The target is a fucolectin tachylectin-4 pentraxin-1 domain-containing protein from the mussel Mytilus, or possibly one domain of it.

Target sequence: MNDKIDNLFLDCKIPKEEPRYVSPGKISGQSSTYDYRIAGKAVDGLTNSHSHTEKDNLPYWWVDLGNIYNIMRIEVINRFEHGYGRRLLDHDITVGPCLDDMSIFAPYIGPGKEGDNLVFQRSRYTDGRFVKLTIIKGPEYLHVAEVIVFSYPVF

Starting binder, a 72-residue minibinder: MKRKKLIRIIVIDMKEGNGIYKLKDPNGEIKTVDLRDLTEEEAEKILKEIAEERGAEFYVRKGFFVIQFKSQ

The two are predicted to dock like this:
């Protein structure tokens, strides 16, 4: 049985070059840290671990890609355990050259479900070095298994 | 492949999202949607109808048209 939701897409203008995963292992941070689940757990390439904030009013997580990249696609893999994936409430993904100068990349209406692989696809690329997730309908915990940022080389 | 966990959120810039979009239905047929030279209101109507036909949410937020599929 084909799932109509999985088969629907919009074919945005995408560069012809192969996209690169530019987020793995990059410097990251978050608004607070619960236990030992540091921000880096969301960029370690493992879906069986996750980053985890405390219960913050506007919890956030970010990664510093180290350079300005052309970004059109970001994937967020939600937490898999115990139904806590529903804590992924309404959030904004922002991108920019620094944490003090960011713009919206994509909104999201929650709640999520455990194990969701959210694929945020823009119709046009946005330049950014920092990528940040912020739950805007808090207070809540922010925990994600992985954040995957695709860069499209420009020549 | 765990396709049922793949949730697409398609984000179209209202001012710069003008273009030709392709929608793949469950039968593999591709429908082309031409949003060029449309007003924002005309594009909104078309995108909303497409989202509703596919069981997705459509909303306008912060200068974007958004088609958001939901978890099953």
């Amino acid at each position: 049985m084909n799932d109509k939701i999985d088969n629907l897409f919009l074919d945005c203008k995408i560069p012809k070059e192969e996209p690169r995963y530019v987020s793995p292992g990059k410097i990251s941070g978050q608004s607070s840290t619960y236990d030992y689940r540091i921000a880096g757990k969301a960029v370690d390439g493992l879906t069986n671990s996750h980053s985890h904030t405390e219960k913050d009013n506007l919890p956030y997580w970010w990664v510093d890609l180290g350079n300005i990249y052309n970004i059109m696609r970001i994937e967020v893999i939600n937490r898999f355990e115990h139904g806590y994936g529903r804590r992924l409430l309404d959030h904004d993904i922002t991108v920019g050259p620094c944490l003090d100068d960011m713009s919206i990349f994509a909104p999201y209406i929650g709640p999520g479900k455990e194990g969701d692989n959210l694929v945020f696809q823009r119709s046009r690329y946005t330049d950014g070095r920092f990528v940040k997730l912020t739950i805007i309908k808090g207070p809540e915990y922010l925990h994600v298994a992985e954040v995957i940022v695709f860069s499209y080389p420009v020549f | 492949m765990k396709r049922k966990k793949l949730i697409r959120i398609i984000v179209i810039d209202m001012k710069e999202g003008n273009g030709i979009y392709k929608l793949k239905d469950p039968n593999g047929e591709i429908k082309t949607v031409d949003l060029r030279d449309l007003t924002e209101e005309e594009a909104e109507k078309i995108l909303k109808e497409i989202a509703e036909e596919r069981g997705a949410e459509f909303y306008v937020r912060k200068g974007f048209f958004v088609i958001q599929f939901k978890s099953q």

The site centres on the target strand from N117 to R122, which pairs with the binder's first strand through backbone hydrogen bonds. Beside it lie target I104 to I109 and D92, and the target's N-terminal segment meets the binder's second strand.

All structures and binding effects here are computed by a model, not measured. Each design applies mutations to the running best, initially the starting binder, and replaces it only if predicted to bind better.

The first design changes I to V at position 9 and K to L at position 24. Binder I9 rests against target Y108, L118 and F120, while K24 grazes target N7. The pair is predicted to be neutral. The binder shifts, L24 brushes target L10, and V9 touches only F120 of the three. Its backbone hydrogen bonds to target V119 and Q121 survive, which may explain the tolerance.

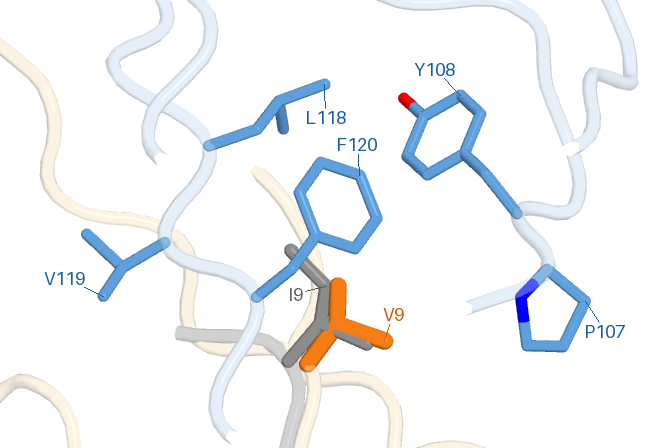
I to V at position 9 near target Y108, L118 and F120, with the old side chain gray, the new one orange and target residues blue. These views use one predicted model apiece and draw its polar contacts as dashes; the text counts only contacts that most of the models share.

Next comes L to P at position 6, a loop residue lying against target N117. The modelled interface improves, making this the running best. P6 only skims N117 and V119, but the binder moves: its K5 loses a backbone hydrogen bond to N117, while its K4 engages target E114 and G115 and its R3 reaches I77. Proline restricts the backbone, so it probably helps by shaping the loop.

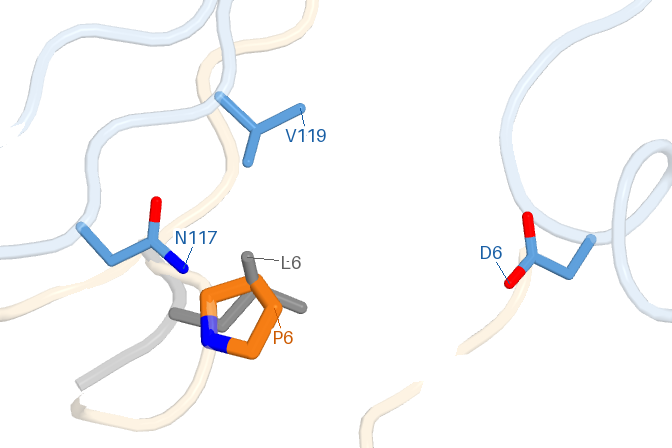
L to P at position 6, with target D6, N117 and V119.

The following design combines V to Y at position 11, Y to F at 21, R to N at 61 and Q to R at 68. Binder V11 contacts target A106, P107 and R122, and Y21 touches L8, L10 and S123. R61 forms a salt bridge with target D92, and Q68 meets Y108 and I109. The result is predicted to bind far worse, in a different orientation. Y11 leaves valine's contacts for Q121 and S123, and N61 loses the salt bridge. Crowding at 11 and lost charge at 61 are plausible causes, but neither is isolated.

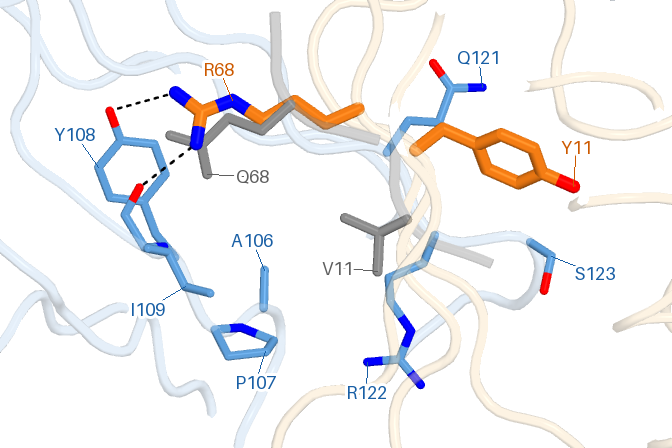
V to Y at position 11 and Q to R at 68, with target A106 to I109 and Q121 to S123.

K to M at position 22 replaces a lysine that touches target F9 and shares a backbone hydrogen bond with L8. The prediction is essentially unchanged. M22 makes only glancing contact with target N7, L8 and F9, suggesting that little depends on the lysine.

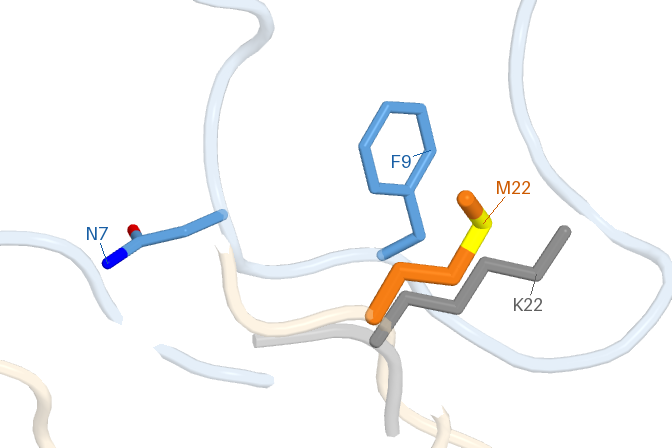
K to M at position 22, with target N7 and F9.

Q to A at position 68 removes a side chain that leans on target Y108 and hydrogen bonds to the I109 backbone. This is predicted to be neutral. A68 has no lasting contact, but binder Y59 gains a hydrogen bond to the target P107 backbone and R61 reaches I109, perhaps compensating.

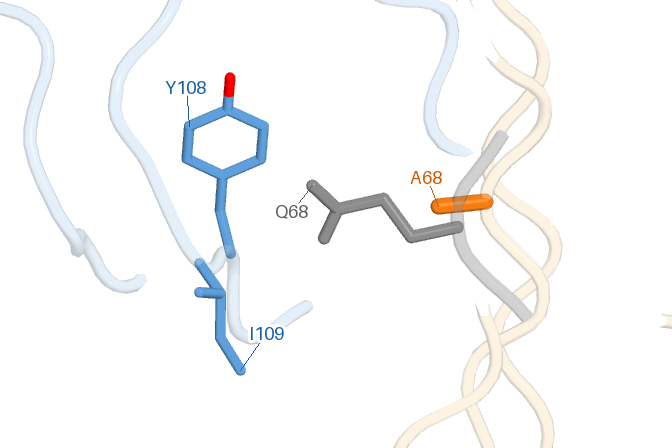
Q to A at position 68, with target Y108 and I109.

Another design pairs R to M at position 3 with I to F at position 7. Binder R3 touches target I77, and I7, in the paired strand, sits against D116 and L118. By the model, it is much less likely to bind. M3 adds target T47 and F7 keeps isoleucine's partners, while binder K4 loses a hydrogen bond to N117 and I9 loses Y108. The ring may disturb its neighbours, or the lost charge may matter; the contacts do not readily explain so large a drop.

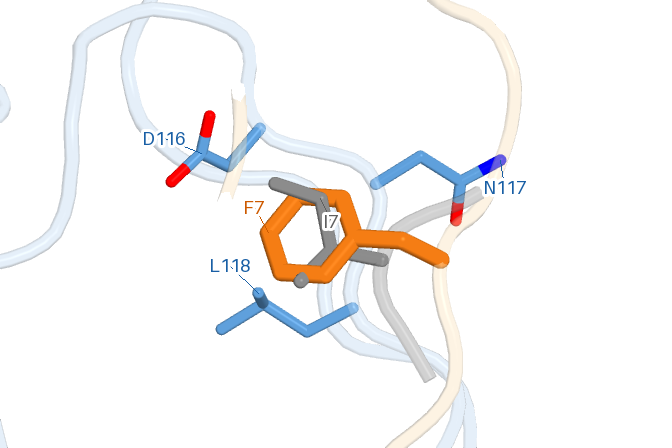
I to F at position 7, with target D116, N117 and L118.

Now R to I at position 8, I to Y at 9, Y to F at 21 and K to M at 22 arrive together. Binder R8 forms a salt bridge with target D6 but sits near the like-charged R73. I9 covers target Y108, L118 and F120, Y21 touches L8, L10 and S123, and K22 meets L8 and F9. This design comes out ahead in the prediction, and all four mutations are carried forward. Y9 presents an aromatic ring to the same hydrophobic patch, and I8 drops both charge interactions. F21 keeps only S123, and M22 loses contact. Better coverage of the patch and relief of repulsion could both contribute.

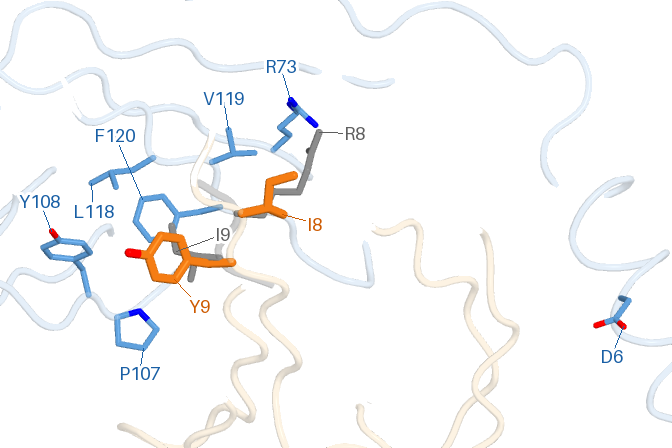
I to Y at position 9 and R to I at 8, with target D6, R73, Y108, L118 and F120.

The next design makes Y to V at position 9, where the ring meets target Y108, L118 and F120, and F to Y at position 21, beside target S123. The modelled interface deteriorates. Y21 still touches S123, whereas V9 retains only F120 of its patch. Since valine earlier looked comparable to isoleucine, tyrosine may offer something both lack, although position 21 could share the responsibility.

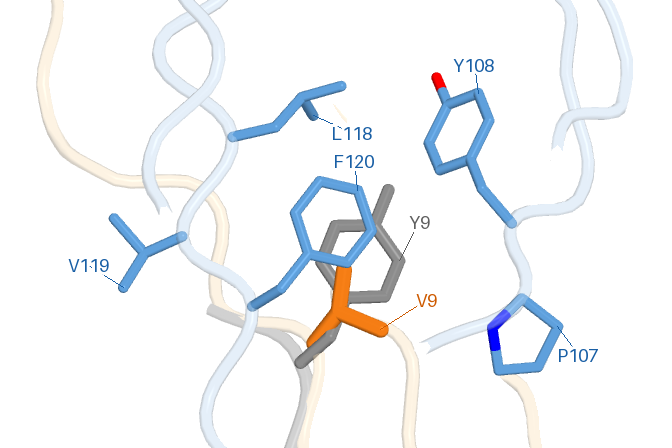
Y to V at position 9, with target Y108, L118 and F120.

Consider K to Y at position 5, F to M at 21, K to E at 62 and F to M at 64. Binder K5 grazes target N117, F21 touches S123, K62 forms a salt bridge with D92, and F64 lies across I104, P107 and R122. The combination is predicted to be strongly deleterious. The binder shifts, Y5 and M21 make no steady contact, and M64 keeps only I104. E62 places a negative charge beside target D92, making repulsion a likely contributor.

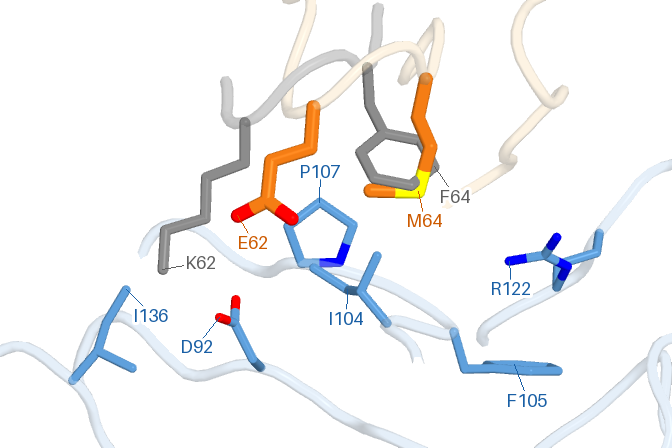
F to M at position 64 and K to E at 62, with target D92, I104, P107 and R122.

F to M at position 64 then appears with T to H at position 32. Binder F64 contacts target I104, P107 and R122, while T32 has no steady partner. Predicted binding stays about level. H32 brushes target I5, and M64 holds I104 and P107. A flexible hydrophobic side chain apparently suffices here, which points to the other mutations, or their combination, in the previous design.

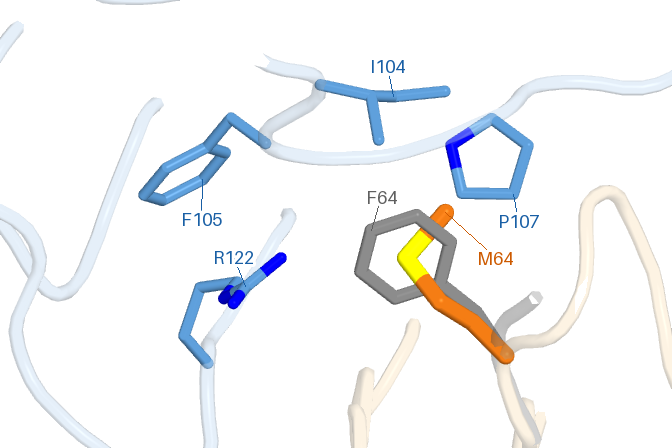
F to M at position 64, with target I104, P107 and R122.

V to L at position 11 is paired with R to M at position 54. Binder V11 touches target A106 and R122, and R54 sits in the helix without steady target contact. The design is predicted to bind better and becomes the running best. M54 also stays clear, whereas L11 adds target P107 and F120, and binder E16 gains a salt bridge with R124. Leucine is the likelier cause: it seems to fill a hydrophobic space that the bulkier tyrosine did not occupy.

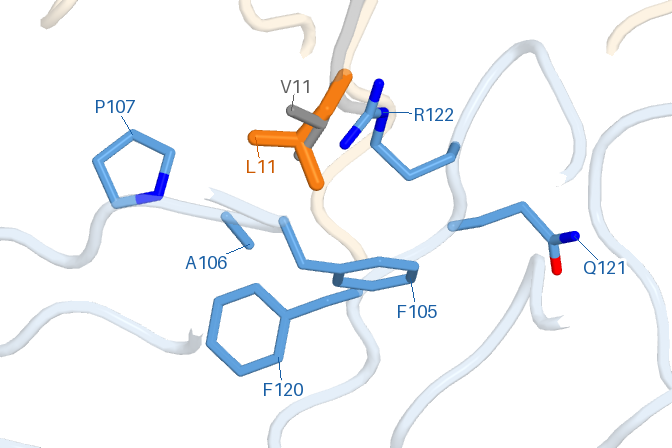
V to L at position 11, with target A106, P107, F120 and R122.

E to D at position 16 shortens a side chain that forms salt bridges with target R122 and R124. The design falls behind in the prediction. D16 loses both bridges and only grazes R124. The charge is the same, so glutamate's extra methylene is probably needed to reach the arginines.

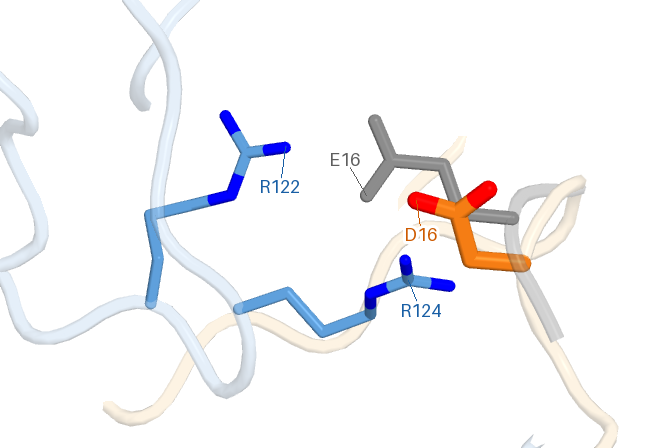
E to D at position 16, with target R122 and R124.

A further design combines P to I at position 6, I to F at 8, M to Q at 22 and K to S at 24. Binder P6 skims target N117 and V119, and I8 touches N7 and V119. M22 now lies against target F9, C12 and I14, and K24 hydrogen bonds to target K4 and N7. By the model, binding becomes less likely. I6 contacts N117 and F8 meets V119 and Q121, but Q22 and S24 largely let go of the target. The binder shifts, and its K4 loses E114 and G115. Both the altered loop and the loosened second strand may be costly.

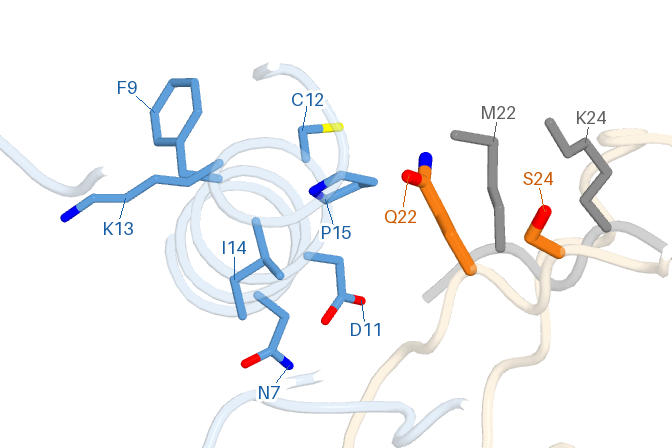
M to Q at position 22 and K to S at 24, with target N7, F9, C12 and I14.

K to D at position 62 comes with F to A at position 64. Both original residues touch target I104 and P107; K62 also pairs with D92, and F64 meets R122. The modelled interface deteriorates sharply. D62 faces the like-charged D92, and A64 loses contact. Repulsion, as with glutamate earlier, and an uncovered hydrophobic surface probably both matter.

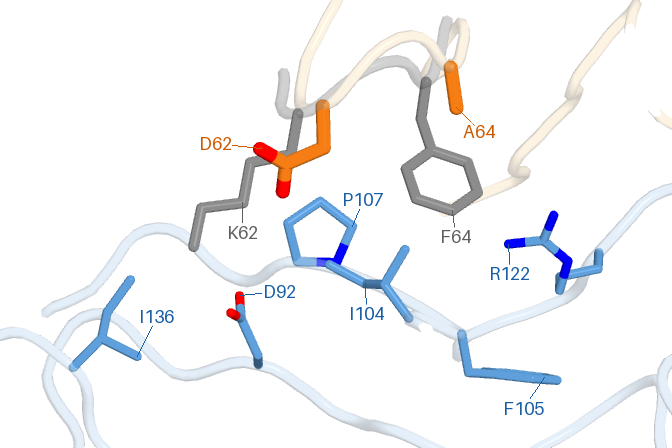
K to D at position 62 and F to A at 64, with target D92, I104, P107 and R122.

Next are I to A at position 7, Y to G at 9, M to F at 22 and G to W at 28. Binder I7 touches target L118, Y9 covers Y108, L118 and F120, M22 meets F9, C12 and I14, and G28 has no steady partner. The design is predicted to bind far worse, and the model cannot place it reliably, so no new contacts can be read. Stripping two side chains from the paired strand is a plausible cause, especially as glycine favors strands poorly.

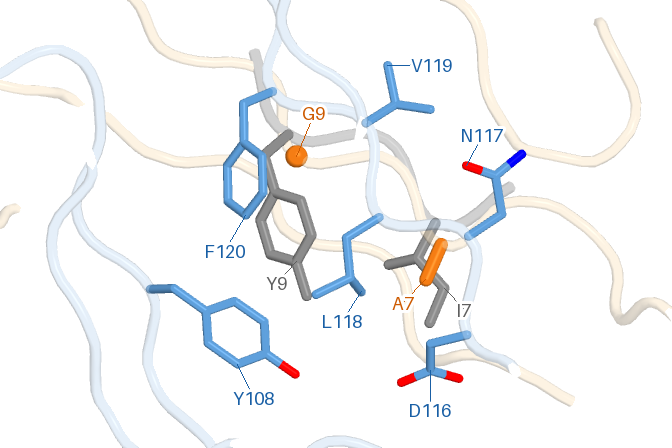
Y to G at position 9 and I to A at 7, with target Y108, L118 and F120.

P to L at position 6 restores the starting residue where proline lightly touches target N117 and V119. This is predicted to be deleterious. L6 rests on N117 and binder K5 regains its backbone hydrogen bond there, but binder K4 loses target E114, G115 and D116. This mirrors the earlier swap and supports the idea that proline positions K4.

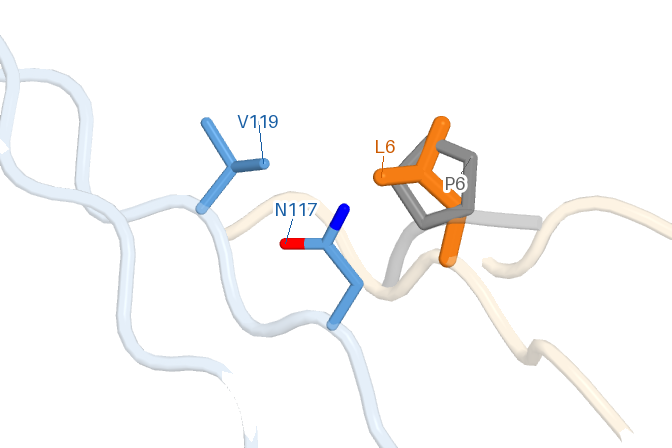
P to L at position 6, with target N117 and V119.

The best design overall is the one that added L11 and M54, while also carrying P6, I8, Y9, F21 and M22. It is predicted to bind far better than the start, with a confidently modelled interface.

Final sequence: MKRKKPIIYILIDMKEGNGIFMLKDPNGEIKTVDLRDLTEEEAEKILKEIAEEMGAEFYVRKGFFVIQFKSQ

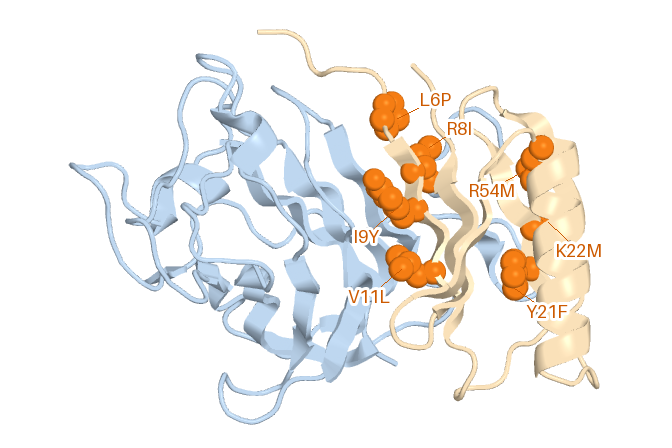
The final complex, with the target pale blue, the binder pale orange and side chains that differ from the start as orange spheres.

The predictions favor a binder strand that pairs with target N117, V119 and Q121 and covers the adjoining hydrophobic surface: isoleucine at 7 against L118, tyrosine at 9 against Y108 and F120, and leucine at 11 against A106, P107 and F120. Just before it, they favor proline at 6, apparently to direct binder K4 toward target E114 to D116. Around this core, they favor glutamate at 16 for target R122 and R124, positive residues at 61 and 62 for target D90 and D92, and a sizeable hydrophobic residue at 64 over I104 and P107. Binder M22 and K24 hold the target's N-terminal segment, though their individual value is uncertain, and the side chain at 68 seems dispensable.

The clearest changes to avoid are leucine at 6 and aspartate at 16. On evidence from combined mutations, the predictions also disfavor acidic residues at 62, aromatic rings at 7 or 11, and very small side chains at 7, 9 or 64.